Researcher: The target is an Apea-like HEPN domain-containing protein from an Omnitrophica bacterium: MTFLNEIYGTYRQVARFLTEMDATKGETHQLNSGRMSELNDYAYFILLFGQLEDFVNRKYEETIGQWDDPFEVTAFAHRVNLLYDQESEVTESILFYYDIRCDIAHGYAASGRLHKGIQISDVYEDIRVIVSGHA

The starting design is an 81-residue minibinder: QGDLFDYAVDEAEELIDYAKEDNNPETVLAVTQFVSAFLVAFTRARADDDDFDYREIVEELLGEDPTLDEGRDLLRRLRRR

Modelled complex:
Amino acid sequence: MTFLNEIYGTYRQVARFLTEMDATKGETHQLNSGRMSELNDYAYFILLFGQLEDFVNRKYEETIGQWDDPFEVTAFAHRVNLLYDQESEVTESILFYYDIRCDIAHGYAASGRLHKGIQISDVYEDIRVIVSGHA
Amino acid sequence: QGDLFDYAVDEAEELIDYAKEDNNPETVLAVTQFVSAFLVAFTRARADDDDFDYREIVEELLGEDPTLDEGRDLLRRLRRR
């Protein structure tokens, strides 16, 4: 997906700017490049995972969803389990990232999941492999 | 103390203030890209919130980055307080 690469490219440009801003310090010390970088990671996680969400939902609608009752609500996790093997590494990765996305949506995750060492480069690569595999 | 969205808006507004005072085209461009990503990402993150009308934000982001002043106004709509 061409948007995935563009999003990741922009992430790297902004992340570099935030790092260089800390080195110059600007005219005030009120800016905290560490916090800005953390928030930038949250934002770009949502943008990158959004590409995966859109891919999964489109694939579901193009295959399984055309046979569903149009009034039945299907949870995202259910769609993933139907499209992929429930015990597969692909399913595990998608649902792991989905849990993080939901934490961010609820406003809880300012410190939680990033403390566990999740790197945006790894998120990008995982998503790129999934959408490129046509699974 | 802080809701993640209120905290993110506060930090983004400080960065906007920095860019306006610095008045460097490269700084303004980078901060505009930062604000645009925040707006798109956190609007998307809040899309399931029944009390949040995200449509106006999405319409104003139709493929163009906002100015710094437009970005500030749109960011303030992400606040919960």

Where do they meet?

Modeller: Every structure and binding outcome here is a computer prediction, not a measurement. The binder's second helix lies along a largely hydrophobic, helical target surface that includes F17, A43, I46 and L47. Its first helix reaches target M21, R35, L39 and the stretch from I104 to G107. Binder R44 forms salt bridges with target E53 and D54, and binder D48 with target R101.

Researcher: The first step is L4I, in the binder's first helix. How does it fare?

Modeller: It is far inferior to the start by the score. Leucine rests against target I104 and G107; isoleucine keeps G107 but trades I104 for Y42 and A109. Branching nearer the backbone may spoil the fit, though contacts also shift in the second helix.

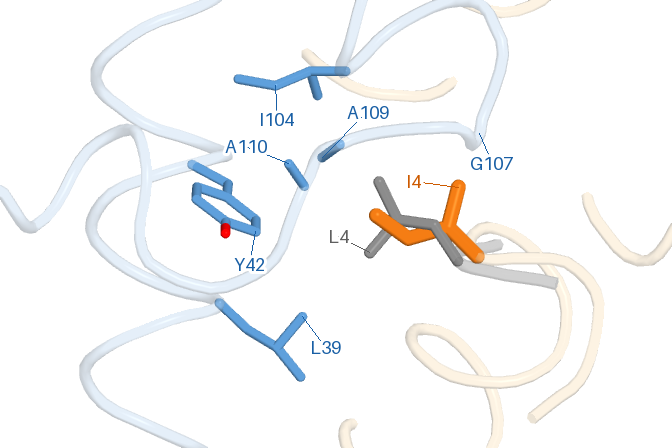
L4I near target Y42, I104 and G107, with the old side chain gray, the new one orange and target residues blue. Each close-up shows one of several predicted models, with close polar atoms joined by dashes; the discussion ignores those that don't recur across predictions.

Researcher: What about T27E, in the second helix?

Modeller: The model makes it far less likely to bind. Threonine touches target F17, while the glutamate variant has no reliable predicted placement. A charge beside that aromatic ring may be costly.

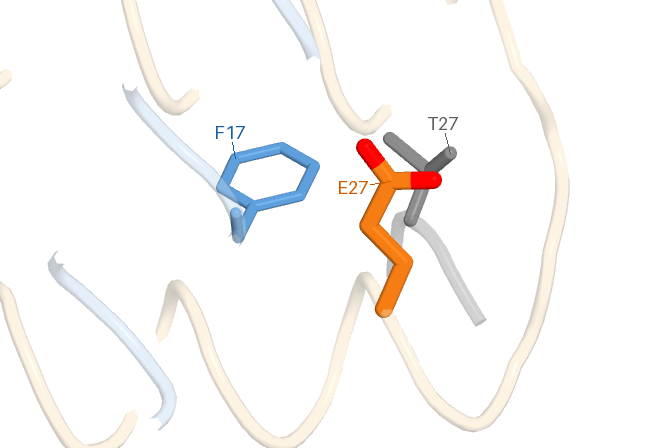
T27E beside target F17, with the variant laid onto the earlier design's pose.

Researcher: And Y7E, in the first helix?

Modeller: This mutation is superior by the score and gives a new running best. Tyrosine lies against target R35 and L39; glutamate instead forms a salt bridge with R35, while binder E11 loses its own. Position 7 may be the better place from which to pair with that arginine. Binder F38 also gains contact with target N40.

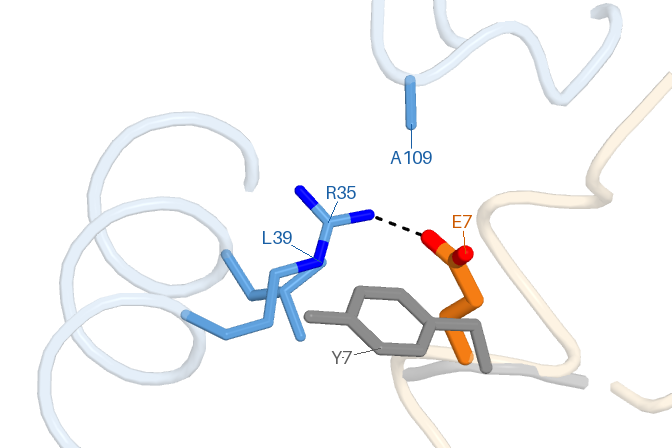
Y7E with target R35, L39 and A109.

Researcher: With Y7E carried forward, what does T27V do?

Modeller: It is about level by the score, so threonine stays. Valine swaps a hydroxyl for a methyl and still meets target F17, suggesting that the hydroxyl is dispensable.

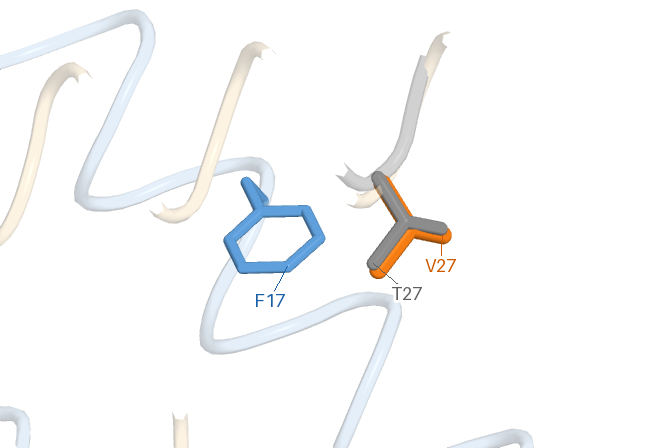
T27V next to target F17.

Researcher: How about D3Q, in the loop before the first helix?

Modeller: Binding becomes far less likely, by the model. Both residues only graze target G107, so the local contact doesn't explain it. Elsewhere, binder Q33 gains a hydrogen bond to target Q13, but binder F5, F42 and R80 lose contacts with target G107, Y42 and H106, respectively. The effect may be indirect.

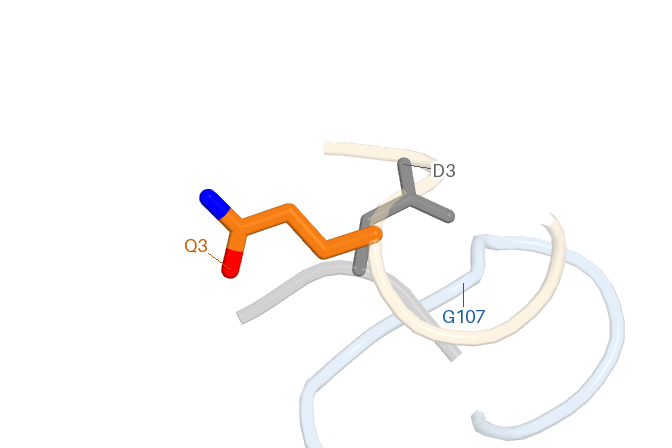
D3Q near target G107.

Researcher: What happens with A45Y, in the second helix?

Modeller: By the score, it is far inferior to the running best. Alanine touches target I46; tyrosine adds target R101 and A105, with a hydrogen bond to R101. However, binder F5 loses target A105 and G107, and binder R44 loses target I46. The large ring may make its contacts by displacing its neighbours.

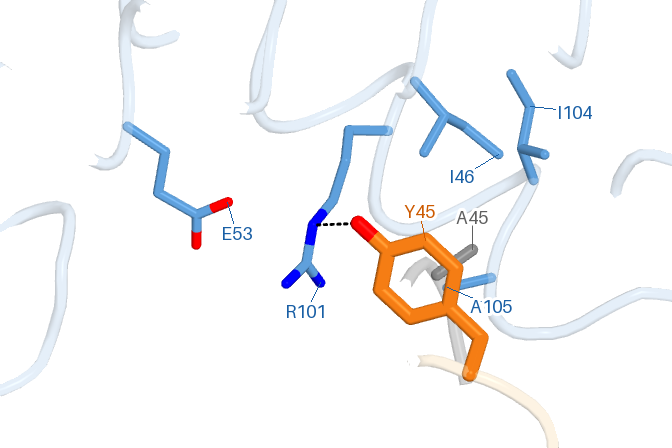
A45Y among target I46, R101 and A105.

Researcher: And R80N, in the binder's C-terminal loop?

Modeller: That variant is less likely to bind, by the model. Arginine hydrogen-bonds to the target backbone at A105 and H106, whereas asparagine holds no lasting contact. It is probably too short to reach.

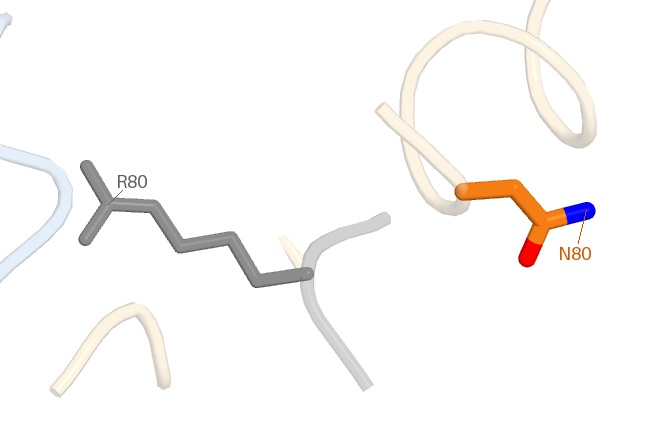
R80N with the old binder laid onto the new pose and no target residue close enough to draw.

Researcher: What does A41E do in the second helix?

Modeller: It comes out far inferior by the score. Alanine nestles among target A43, I46 and L47, and with glutamate the binder's position becomes uncertain. That hydrophobic spot likely accommodates neither the bulk nor the charge.

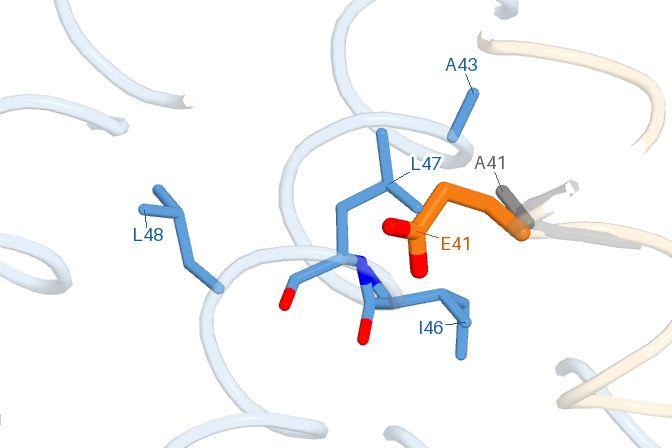
A41E laid onto the earlier design's pose, beside target A43, I46 and L47.

Researcher: How does F5Y, in the first helix, compare?

Modeller: By the model, it is more likely to bind, and it joins Y7E in the running best. Tyrosine keeps phenylalanine's contacts with target A105 and G107 and adds hydrogen bonds to the target backbone at I104 and A105. The hydroxyl plausibly satisfies exposed backbone groups without sacrificing ring packing.

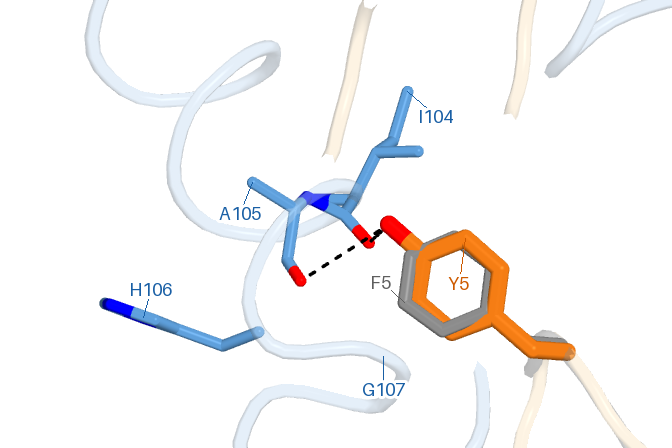
F5Y alongside target I104, A105, H106 and G107.

Researcher: On that double mutant, what about A30T in the second helix?

Modeller: The score rates it far inferior. Alanine sits against target F17, and the threonine variant yields no trustworthy arrangement. There may be too little room for even a small branched side chain.

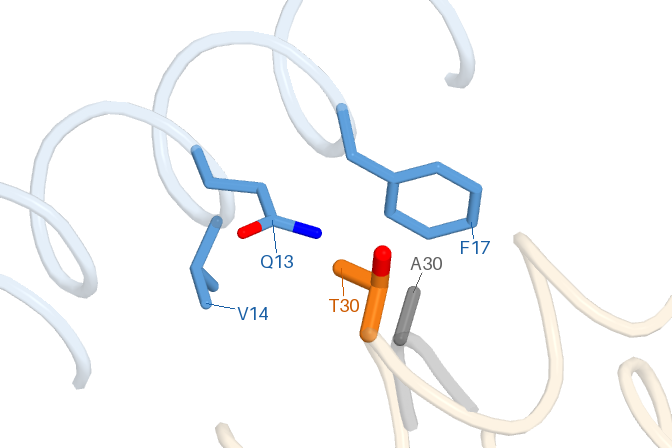
A30T with target Q13, V14 and F17.

Researcher: And L4V, in the first helix?

Modeller: It is inferior by the score. In the running best, leucine touches target Y42, I104, G107 and Y108, and its backbone hydrogen-bonds to that of G107. Valine retains only the packing against Y42 and G107, and binder Y5 loses its bond to target I104. Like isoleucine, valine branches early and misses I104, so leucine's shape seems to matter.

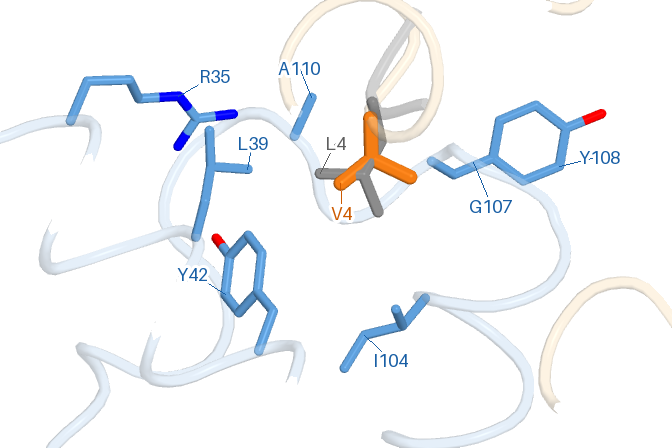
L4V amid target Y42, I104, G107 and Y108.

Researcher: What comes of F42I, in the second helix?

Modeller: This design is far less likely to bind, by the model. The binder's phenylalanine leans on target Y42 and A43, while isoleucine makes no stable contact, presumably lacking the ring's reach. Binder R80 also loses its hydrogen bond to target H106.

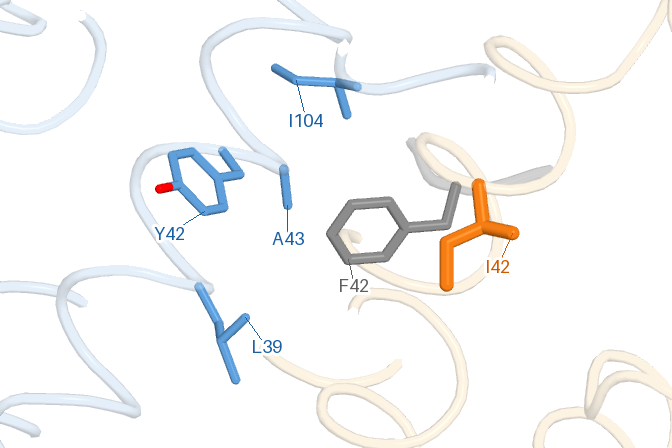
F42I near target Y42 and A43.

Researcher: How does R80K fare in the terminal loop?

Modeller: It is far inferior by the score. Arginine here bonds to the backbone of target H106; lysine finds no consistent partner. Taken with asparagine, this suggests that the position needs arginine's long reach and guanidinium group, and that positive charge alone is insufficient.

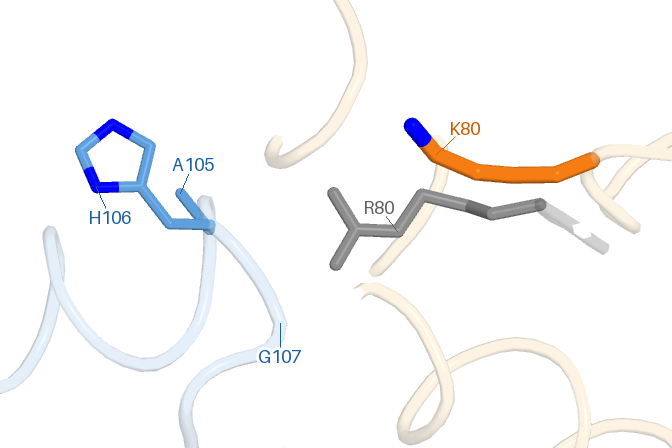
R80K with target A105, H106 and G107.

Researcher: And D48F, in the loop after the second helix?

Modeller: The model finds it less likely to bind. Phenylalanine still touches target R101, but aspartate's salt bridge is gone. Packing appears a poor substitute for that charge pair.

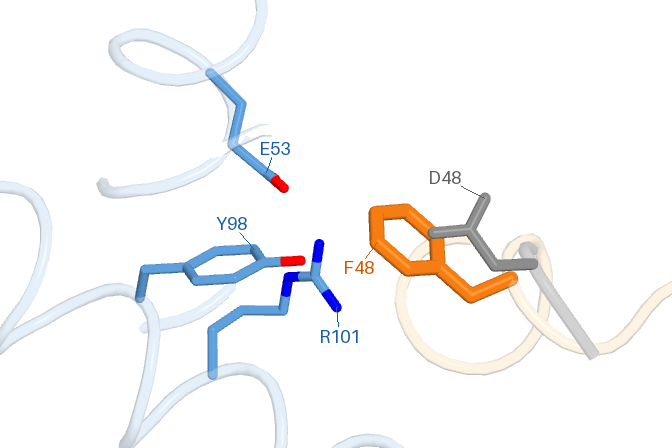
D48F beside target E53, Y98 and R101.

Researcher: What about T27W, in the second helix?

Modeller: By the score, this step is far inferior. Threonine's contact with target F17 gives way to a complex that cannot be placed with confidence. Since valine is tolerated and glutamate is not, the position probably calls for something compact.

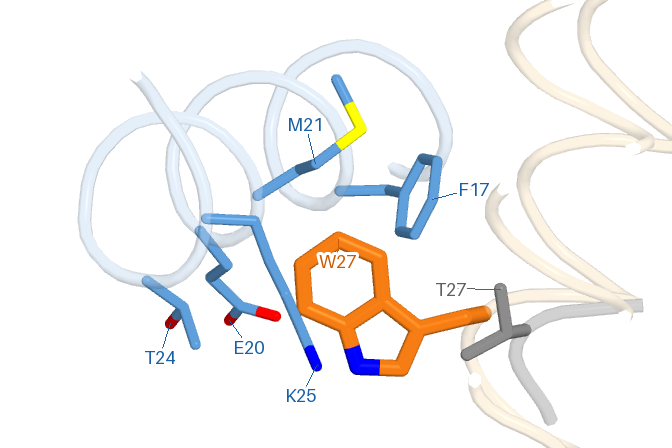
T27W near target F17, E20 and M21.

Researcher: And F38H, in the same helix?

Modeller: Binding is far less likely, by the model. Phenylalanine covers target L39, N40 and A43, whereas histidine leaves the docking unresolved. A smaller, more polar ring may suit this central patch poorly.

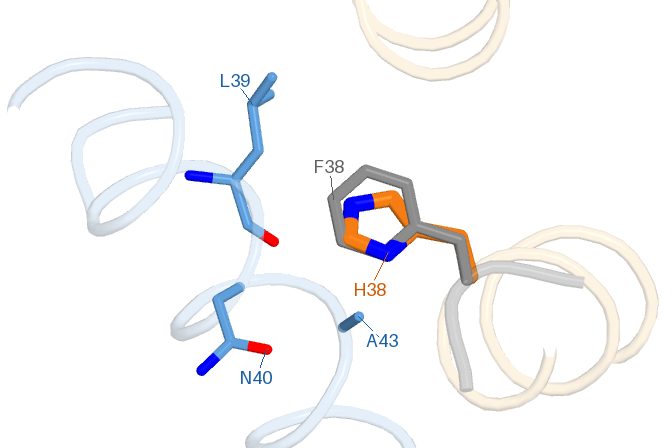
F38H with target L39, N40 and A43.

Researcher: Which design is best overall?

Modeller: Y7E+F5Y, which is far superior to the start by the score and has a confidently predicted interface: QGDLYDEAVDEAEELIDYAKEDNNPETVLAVTQFVSAFLVAFTRARADDDDFDYREIVEELLGEDPTLDEGRDLLRRLRRR

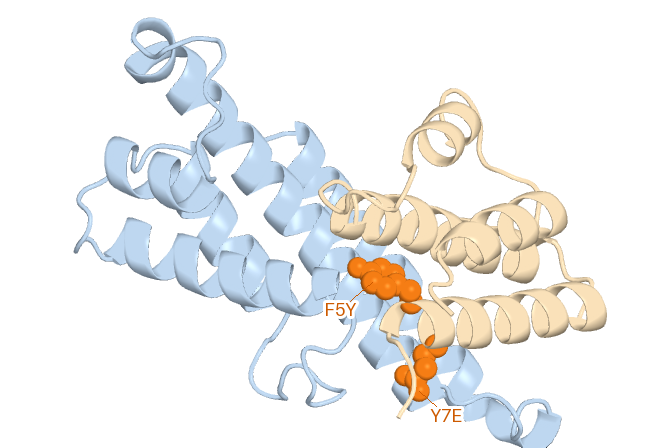
The whole final complex, target pale blue and binder pale orange, with the Y7E+F5Y side chains as orange spheres.

Researcher: So what does this target want from a binder?

Modeller: The predictions favor a close hydrophobic fit with well-placed polar partners around it. On the binder, that means leucine at 4, phenylalanines at 38 and 42, alanines at 30, 41 and 45, and compact threonine or valine at 27. They favor binder Y5 and R80 for hydrogen bonds to the target backbone from I104 to H106, and acidic residues at 7 and 48 facing target R35 and R101. Binder F34 and R44 also sit in the interface, though no mutation tests them.

They disfavor added bulk or charge at the small positions, early branching at 4, and replacing binder D3 with glutamine, despite its marginal contact. Even conservative swaps, such as lysine for arginine at 80, can sharply reduce predicted binding.